A protein surface built around an exposed β-strand poses a mixed chemical problem. The strand's backbone offers hydrogen bonds to any chain that runs alongside it, but its side chains alternate between greasy and polar, and the helix and loops around it add amides, acids and a base. A binder must satisfy all of these at once, and a side chain that suits one neighbor may offend the next.

The target here was an Asp23/Gls24 family envelope stress response protein from Clostridia, possibly only one domain of it. The binder was a nanobody, a single antibody domain that makes contact mainly through three loops, CDR1 to CDR3. Everything reported below, structures and effects alike, was computed by a structure prediction model, and no experiment has confirmed any of it.

Target sequence: MTEIKGSHFIADEVIAAIAINAAQEIDNITIVTGIAEGFVEKFGRKQTRGIRVEQDEEGLKLEMKIIVYYGINIPEICGKVQDIIIKQVENLTGLKVISIDINVSGINTQSAALDTES
Starting nanobody: QVQLVESGGGSVQAGGSLRLSCAASGTTFSGYTVGWFRQAPGKEREGVAALLGSNGIRYYADSVKGRFTVSLDNAKNTVYLQMNSLKPEDTALYYCAAIRNNKRISLYPDNYDYWGQGTQVTVSA

Here is the predicted structure of the unmutated complex.
């Protein structure tokens, strides 16, 4: 029988940072974060303002906004984003991810050629 | 070392337009996310618009959508903020900021490493 003195919990901002970092591995998307003044539900941490994190006794519920390239299979890319977030969050925190809502809030119609105009 | 210099600030009557410029030295914007921020006296710094230099993706605060446009001129290595239909509420010190990142666009000031010194915009009624 093991009792841990005090409690440990993982702050929403840490979970959001893991999720953002995991999603950055996916090509052809851009993660949207942080609009301080338009975000009415705040935990006082700026990292969570673009990523909604809800923790309860059953696990984690996440919401993330992304912009995708035109022509990408949106259901497929959203699934890839969900899968990598689940893997990384569960591996690093031990918490179960119950749901991940991906909000596709924009589409990029520009070709990647603009990234070479230096 | 990235250095950012803003210009183009000034005074204008409500309904007018201004264009701010942010020139970079020490790097090119193609590998960076560039943001425009503003701070009114007694208020916290807030994100206005951002541009991902690698692919031209733009993101705007709701308060400026349809009025402000961010753009990049790669030949001049300069990011612009075109501000139309200006309101007295737009009065603030405007900052250009950048971070080396090609995957995230953000209006969150803490996500940015490099900052200019700011240029004042004043909109009179």

Both chains are numbered sequentially from their first residue, so the nanobody numbers do not follow an antibody scheme. On the target, the strand comprises Thr30, Ile31, Val32 and Thr33. Beside it lie Ile20 and Gln24 on a helix, and loops carrying Asp27, Arg49 and Asn108. The starting nanobody had no reliably predicted pose, so its own contacts cannot be described.

The first variant carried Asn55→Arg, in CDR2. Predicted affinity rose clearly, and the swap was kept in the template. What Asn55 had been doing is unknown, but Arg55 was well occupied: its side chain hydrogen-bonded to the backbone of target Asp27 and Ile29 and to the side chains of Thr30 and Tyr69, and also lay against Tyr69. Its own backbone bonded to Asn108. A long, positively charged side chain probably suits this polar pocket with an acid at its edge.

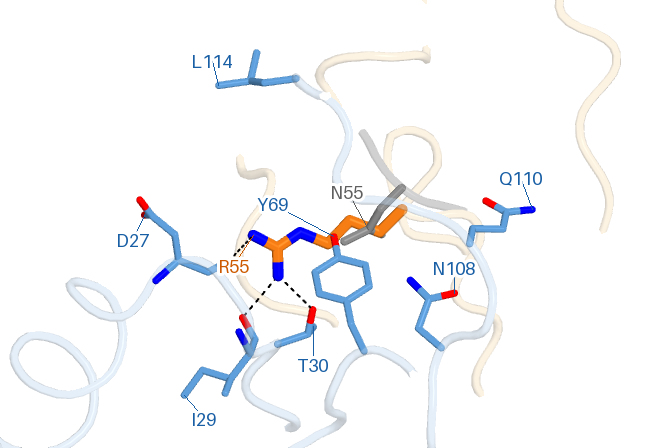
Close-up of Asn55→Arg, with the old side chain in gray, the new one in orange and target residues, including Asp27, Ile29, Thr30 and Tyr69, in blue. The close-ups each come from a single predicted structure, whose polar contacts are dashed; the text counts only contacts that most of the models share.

Next came Ile105→His, in the middle of CDR3. Predicted affinity fell steeply, and the template kept Ile105. There, the isoleucine side chain rested on target Thr30 and Val32 while its backbone paired with Ile31 and Thr33, strand to strand. The histidine variant gave no dependable pose, so its contacts are unknown. A plausible reason is that a polar ring is a poor replacement for a greasy side chain against Val32.

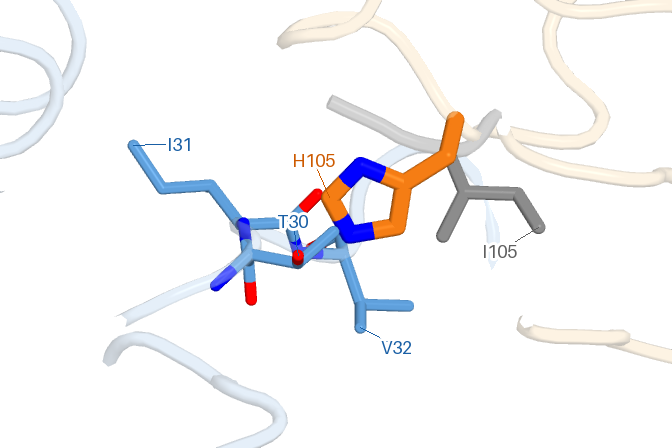
Close-up of Ile105→His, the variant laid onto the earlier design's pose, with target Thr30, Ile31 and Val32.

Ser54→Gly altered the CDR2 residue just before Arg55. The swap was expected to hurt, by a plain margin, and Ser54 stayed. The contacts do not explain this: Ser54 had no lasting contact with the target, and the glycine variant's pose was too uncertain to read. Glycine does make a backbone more flexible, which may have unsettled the loop.

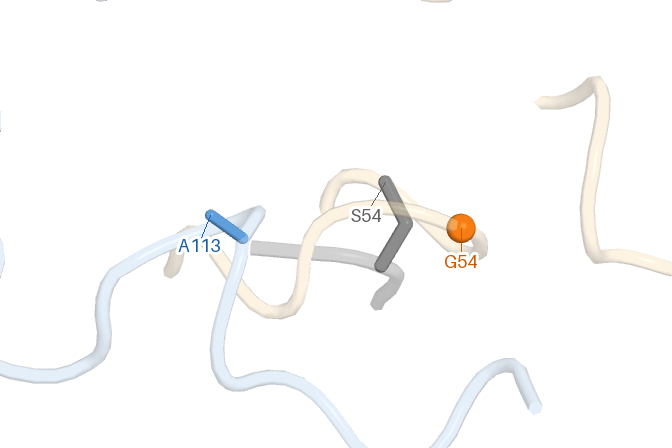
Close-up of Ser54→Gly, with target Ala113.

A triple variant followed, Ile57→Leu + Lys103→Phe + Ser106→Glu, the first in CDR2 and the others in CDR3. Its predicted affinity dropped heavily, and none of the three was kept. In the template, Ile57 packed against target Thr30, Ile67 and Asn108. Lys103 bonded through its side chain to the backbone of Gln24, lay along that residue, formed a salt bridge with Asp27 and paired with Ile31 through its backbone. Ser106 hydrogen-bonded to Thr33. No trustworthy pose shows what replaced these contacts. Phenylalanine cannot form a salt bridge with Asp27, which may have contributed, but the loss cannot be divided among the three swaps.

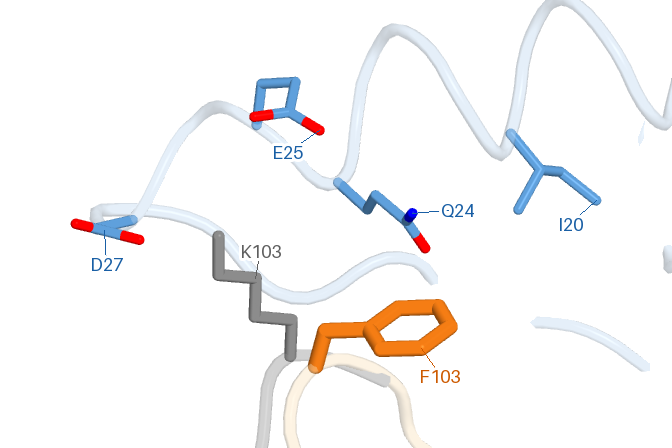
Close-up of Lys103→Phe, with target Ile20, Gln24, Glu25 and Asp27.

Asn111→Arg was made near the end of CDR3. Predicted affinity again fell a long way, and the asparagine was retained. Asn111 had hydrogen-bonded to target Thr33, and the model did not settle on a pose for the arginine variant. Arginine put a longer, charged side chain where a compact, neutral one had fitted, and that may be the cause.

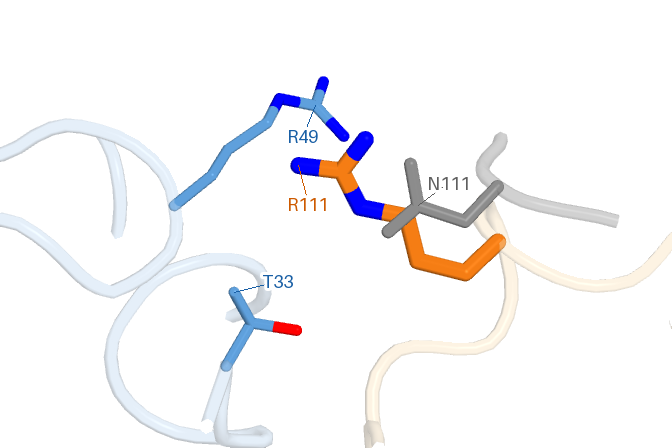
Close-up of Asn111→Arg, with target Thr33 and Arg49.

With Arg104→Leu, also in CDR3, the variant was predicted to bind better by a clear step, and Leu104 entered the template. Arg104 had lain against target Thr33, whereas Leu104 rested on Ile31. Nearby, the nanobody's Leu107 also came to pack on Gly34. The likely gain is one of matched polarity, a greasy side chain against a greasy one.

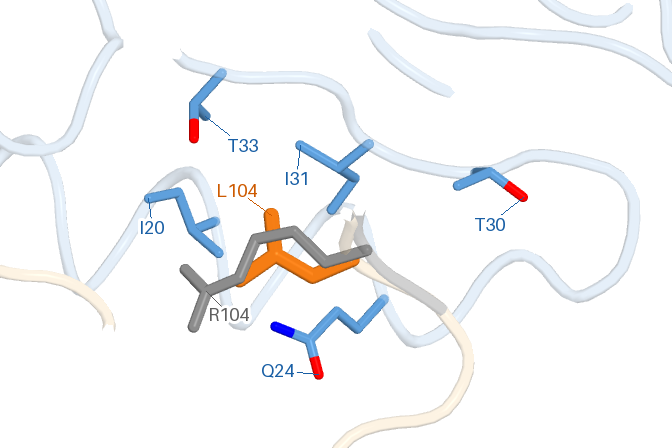
Close-up of Arg104→Leu, with target Ile20, Gln24, Thr30, Ile31 and Thr33.

Asn101→Ser, at the start of the same loop, is expected to help: predicted affinity rose plainly and the serine was carried forward. The direct contact hardly explains it, since both residues hydrogen-bonded to target Gln24. The visible difference was at Leu104, which now also reached Ile20. The smaller serine may have let the loop settle closer, though this is only a guess.

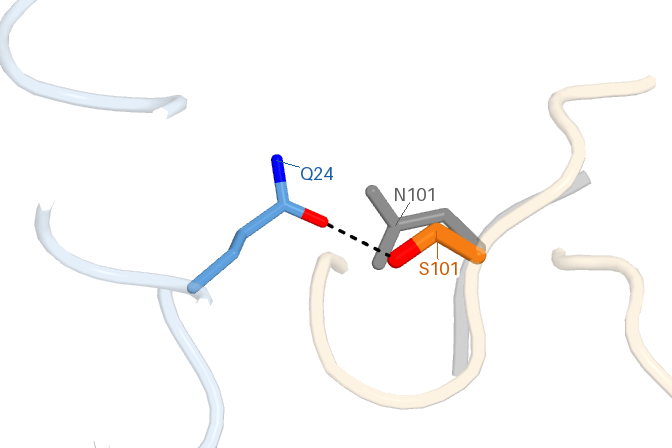
Close-up of Asn101→Ser, with target Gln24.

Position 111 was then revisited with Asn111→Asp. The predicted loss was large, and asparagine stayed. In the current template, Asn111 hydrogen-bonded to the side chains of target Thr33 and Arg49 and to the backbone of Arg49. Aspartate kept the Thr33 bond and gained a salt bridge with Arg49, but the bond to that residue's backbone disappeared. Elsewhere, Ile57 gained packing on Asn108, while Ser101 lost Gln24, Leu104 lost Ile20 and Tyr108 lost Gly50. The new charge attraction apparently did not repay the loss of a neutral amide that had served several partners.

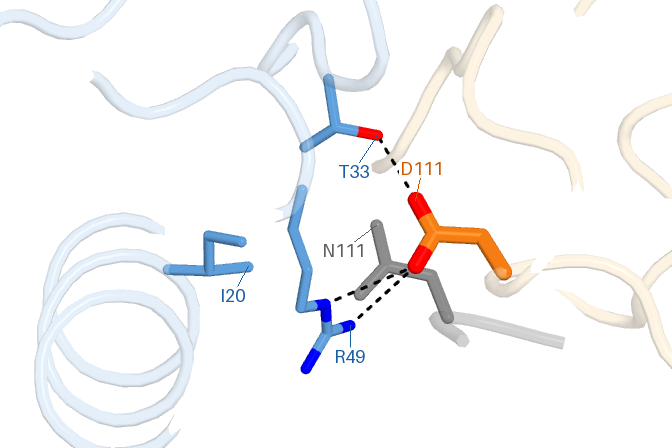
Close-up of Asn111→Asp, with target Ile20, Thr33 and Arg49.

The neighboring swap, Asp110→Gly, left predicted affinity essentially unchanged, and the template kept its aspartate. Asp110 sat near target Glu13, two negative charges facing each other. Glycine removed that clash of charge and made only slight contact with Arg49, while Ile57 again picked up Asn108. The repulsion was probably too weak to matter much.

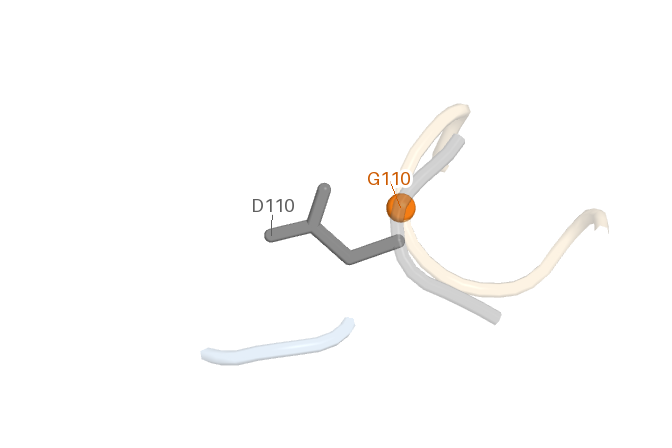
Close-up of Asp110→Gly, where no target residue is close enough to be drawn.

Another triple variant combined Gly31→Thr in CDR1 + Tyr59→Asp in CDR2 + Lys103→Asn in CDR3. Predicted affinity improved clearly, and all three swaps were carried forward together. Residue 31 had no lasting target contact before or after. Tyr59 had packed on target Val32 and hydrogen-bonded to Lys65, whereas Asp59 only grazed Val32 and Gly34. Asn103 kept the packing on Gln24, the bond to its backbone and the backbone pairing with Ile31, and added a bond to the backbone of Ile26. It gave up the lysine's salt bridge with Asp27, which Arg55 took over, and Leu104 gained packing on Gln24. The shorter, neutral asparagine may have left Asp27 free for Arg55, but the gain belongs to the set, not to any one member.

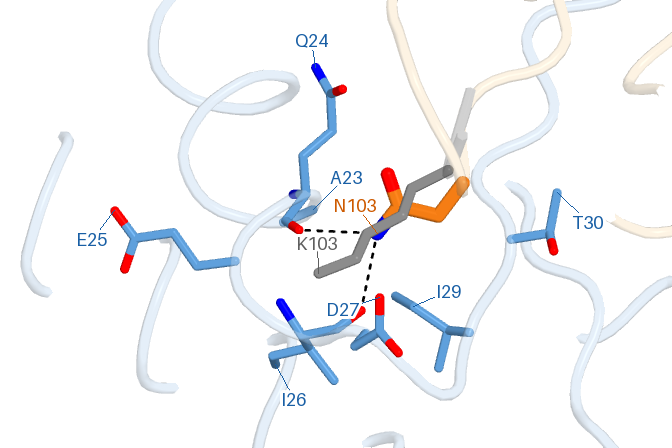
Close-up of Lys103→Asn, with target Gln24, Ile26, Asp27 and nearby residues.

Asn103→Tyr tested an aromatic residue at that position. Predicted affinity fell sharply, and Asn103 remained. Tyrosine packed more widely, on target Ile20, Gln24 and Ile31, and kept the backbone pairing; Leu52 gained Thr30 as well. But the side-chain bonds to the backbone of Gln24 and Ile26 were gone, Arg55 lost its salt bridge with Asp27 and its bond to Tyr69, and Ser101 lost Gln24. A bulky ring seems to have bought surface at the expense of a polar network.

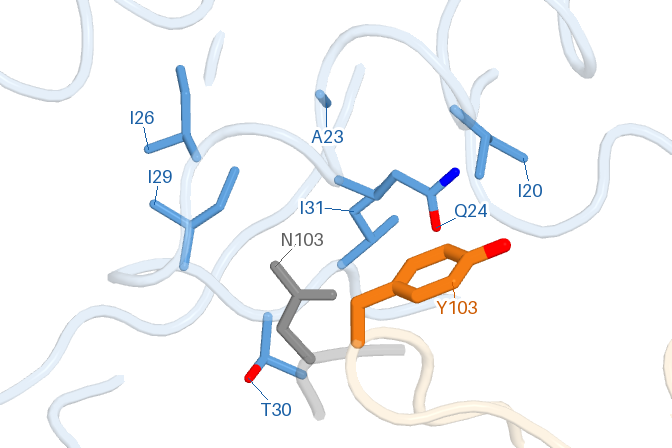
Close-up of Asn103→Tyr, with target Ile20, Gln24, Ile26, Ile31 and nearby residues.

Arg55→Tyr turned to the CDR2 arginine itself. This swap is expected to hurt badly, and Arg55 was kept. The arginine's bonds to Asp27, Ile29, Thr30, Tyr69 and Asn108 all vanished, leaving tyrosine with only glancing contact with Tyr69 and Ala112. Ile105 gained packing on Thr30, evidently a small return. Tyrosine has no positive charge to offer Asp27, which probably accounts for part of the fall.

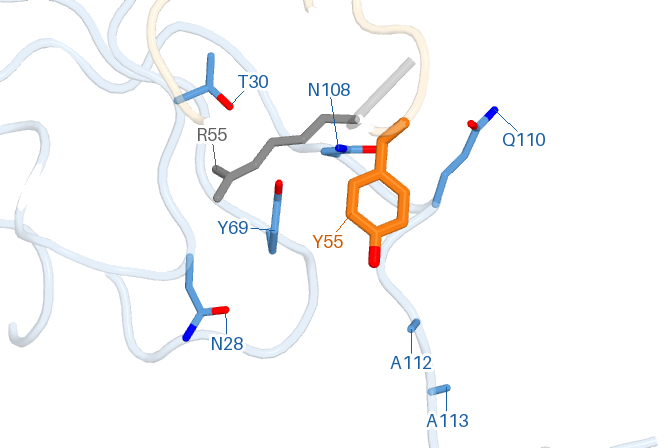
Close-up of Arg55→Tyr, with target Asn28, Thr30, Tyr69, Asn108 and nearby residues.

Tyr108→Asn, in CDR3, made no real difference to predicted affinity, and the template kept its tyrosine. Tyr108 had packed on target Gly34, Arg49 and Gly50 and hydrogen-bonded to Gln47. Asparagine held on to Arg49 and Gly50 but lost the other two. Those extra contacts, at the rim of the strand, seem to have been worth little.

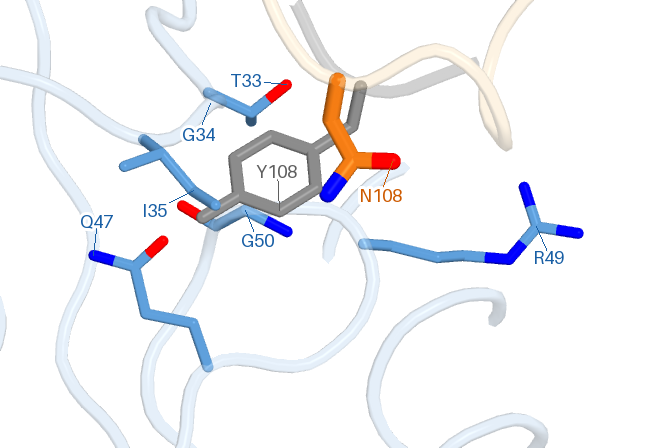
Close-up of Tyr108→Asn, with target Gly34, Gln47, Arg49, Gly50 and nearby residues.

Asn103→Asp changed an amide to an acid of almost the same size. The predicted fall was large, and asparagine stayed once more. Aspartate still packed on Gln24, hydrogen-bonded to its side chain and paired with Ile31, but the bonds to the backbone of Gln24 and Ile26 were lost. Arg55 let go of Asp27 entirely, and Ser101 let go of Gln24. A second negative charge close to Asp27 is a likely culprit.

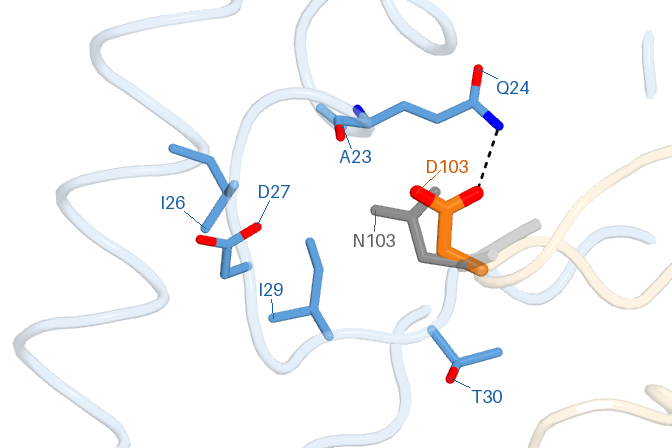
Close-up of Asn103→Asp, with target Gln24, Ile26, Asp27 and nearby residues.

The variant Leu52→Asn + Arg55→Tyr + Asn111→Asp joined two CDR2 swaps to one in CDR3. Predicted affinity collapsed by a wide margin, and the template was left as it stood. Leu52 had only brushed target Thr30, while Arg55 held its full set of bonds and Asn111 its bonds to Thr33 and Arg49, along with packing on Arg49. The model gave no firm pose for the variant. Arg55→Tyr and Asn111→Asp had each been costly alone, so the result is unsurprising, but the share due to Leu52→Asn cannot be told.

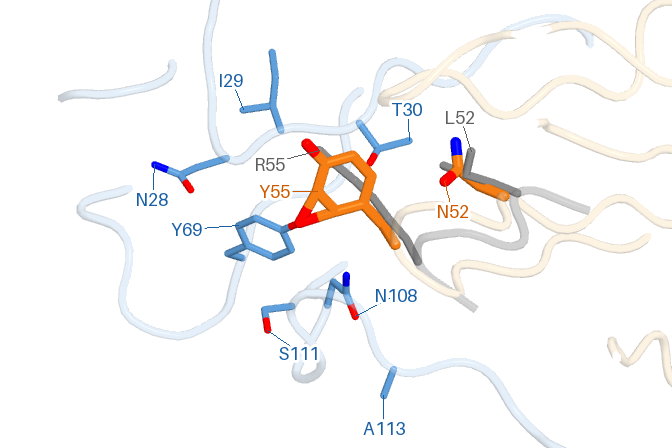
Close-up of Arg55→Tyr and Leu52→Asn, with target Ile29, Thr30, Tyr69, Asn108 and nearby residues.

The best design was therefore the template carrying Gly31→Thr, Asn55→Arg, Tyr59→Asp, Asn101→Ser, Lys103→Asn and Arg104→Leu. Its predicted affinity was far above that of the starting nanobody, and its modelled interface was a confident one.

Best design: QVQLVESGGGSVQAGGSLRLSCAASGTTFSTYTVGWFRQAPGKEREGVAALLGSRGIRDYADSVKGRFTVSLDNAKNTVYLQMNSLKPEDTALYYCAAIRSNNLISLYPDNYDYWGQGTQVTVSA

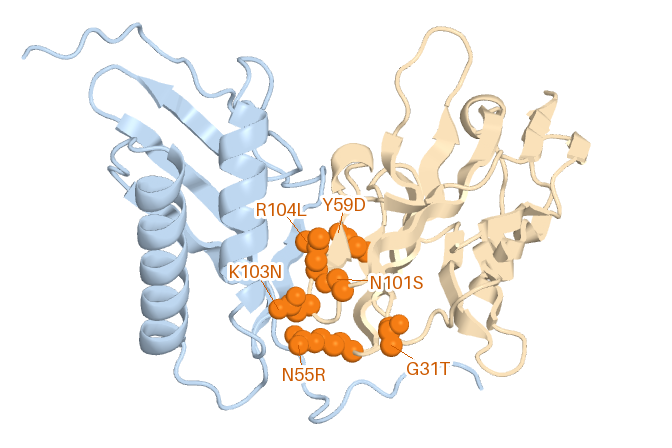
The whole complex of the best design, with the target in pale blue, the nanobody in pale orange and the side chains that differ from the start as orange spheres.

What the predictions favor for this target is a CDR3 that runs along the strand, pairing its backbone with Ile31 and Thr33, with side chains matched to each neighbor. Position 105 wants a greasy side chain such as isoleucine against Val32, and histidine was predicted to be costly. Position 104 favors leucine over arginine, near Ile20 and Ile31. Position 55 calls for arginine, whose charge and reach serve Asp27, Ile29, Thr30 and Tyr69 together; tyrosine did not replace it.

Position 103 favors a small neutral amide, since both tyrosine and aspartate disturbed the contacts around Gln24 and Asp27. Whether asparagine truly beats lysine is less certain, because that swap came with two others. Position 111 also favors asparagine, and charge of either sign should be avoided there. Serine is preferred at 101 over asparagine and at 54 over glycine, for reasons the contacts leave unclear. Positions 108 and 110 appear tolerant of the single swaps tried, while the separate effects of changes at 31, 52, 57, 59 and 106 remain open. The broader lesson is to judge a new side chain by what it does to its neighbors as well as by the contacts it makes itself.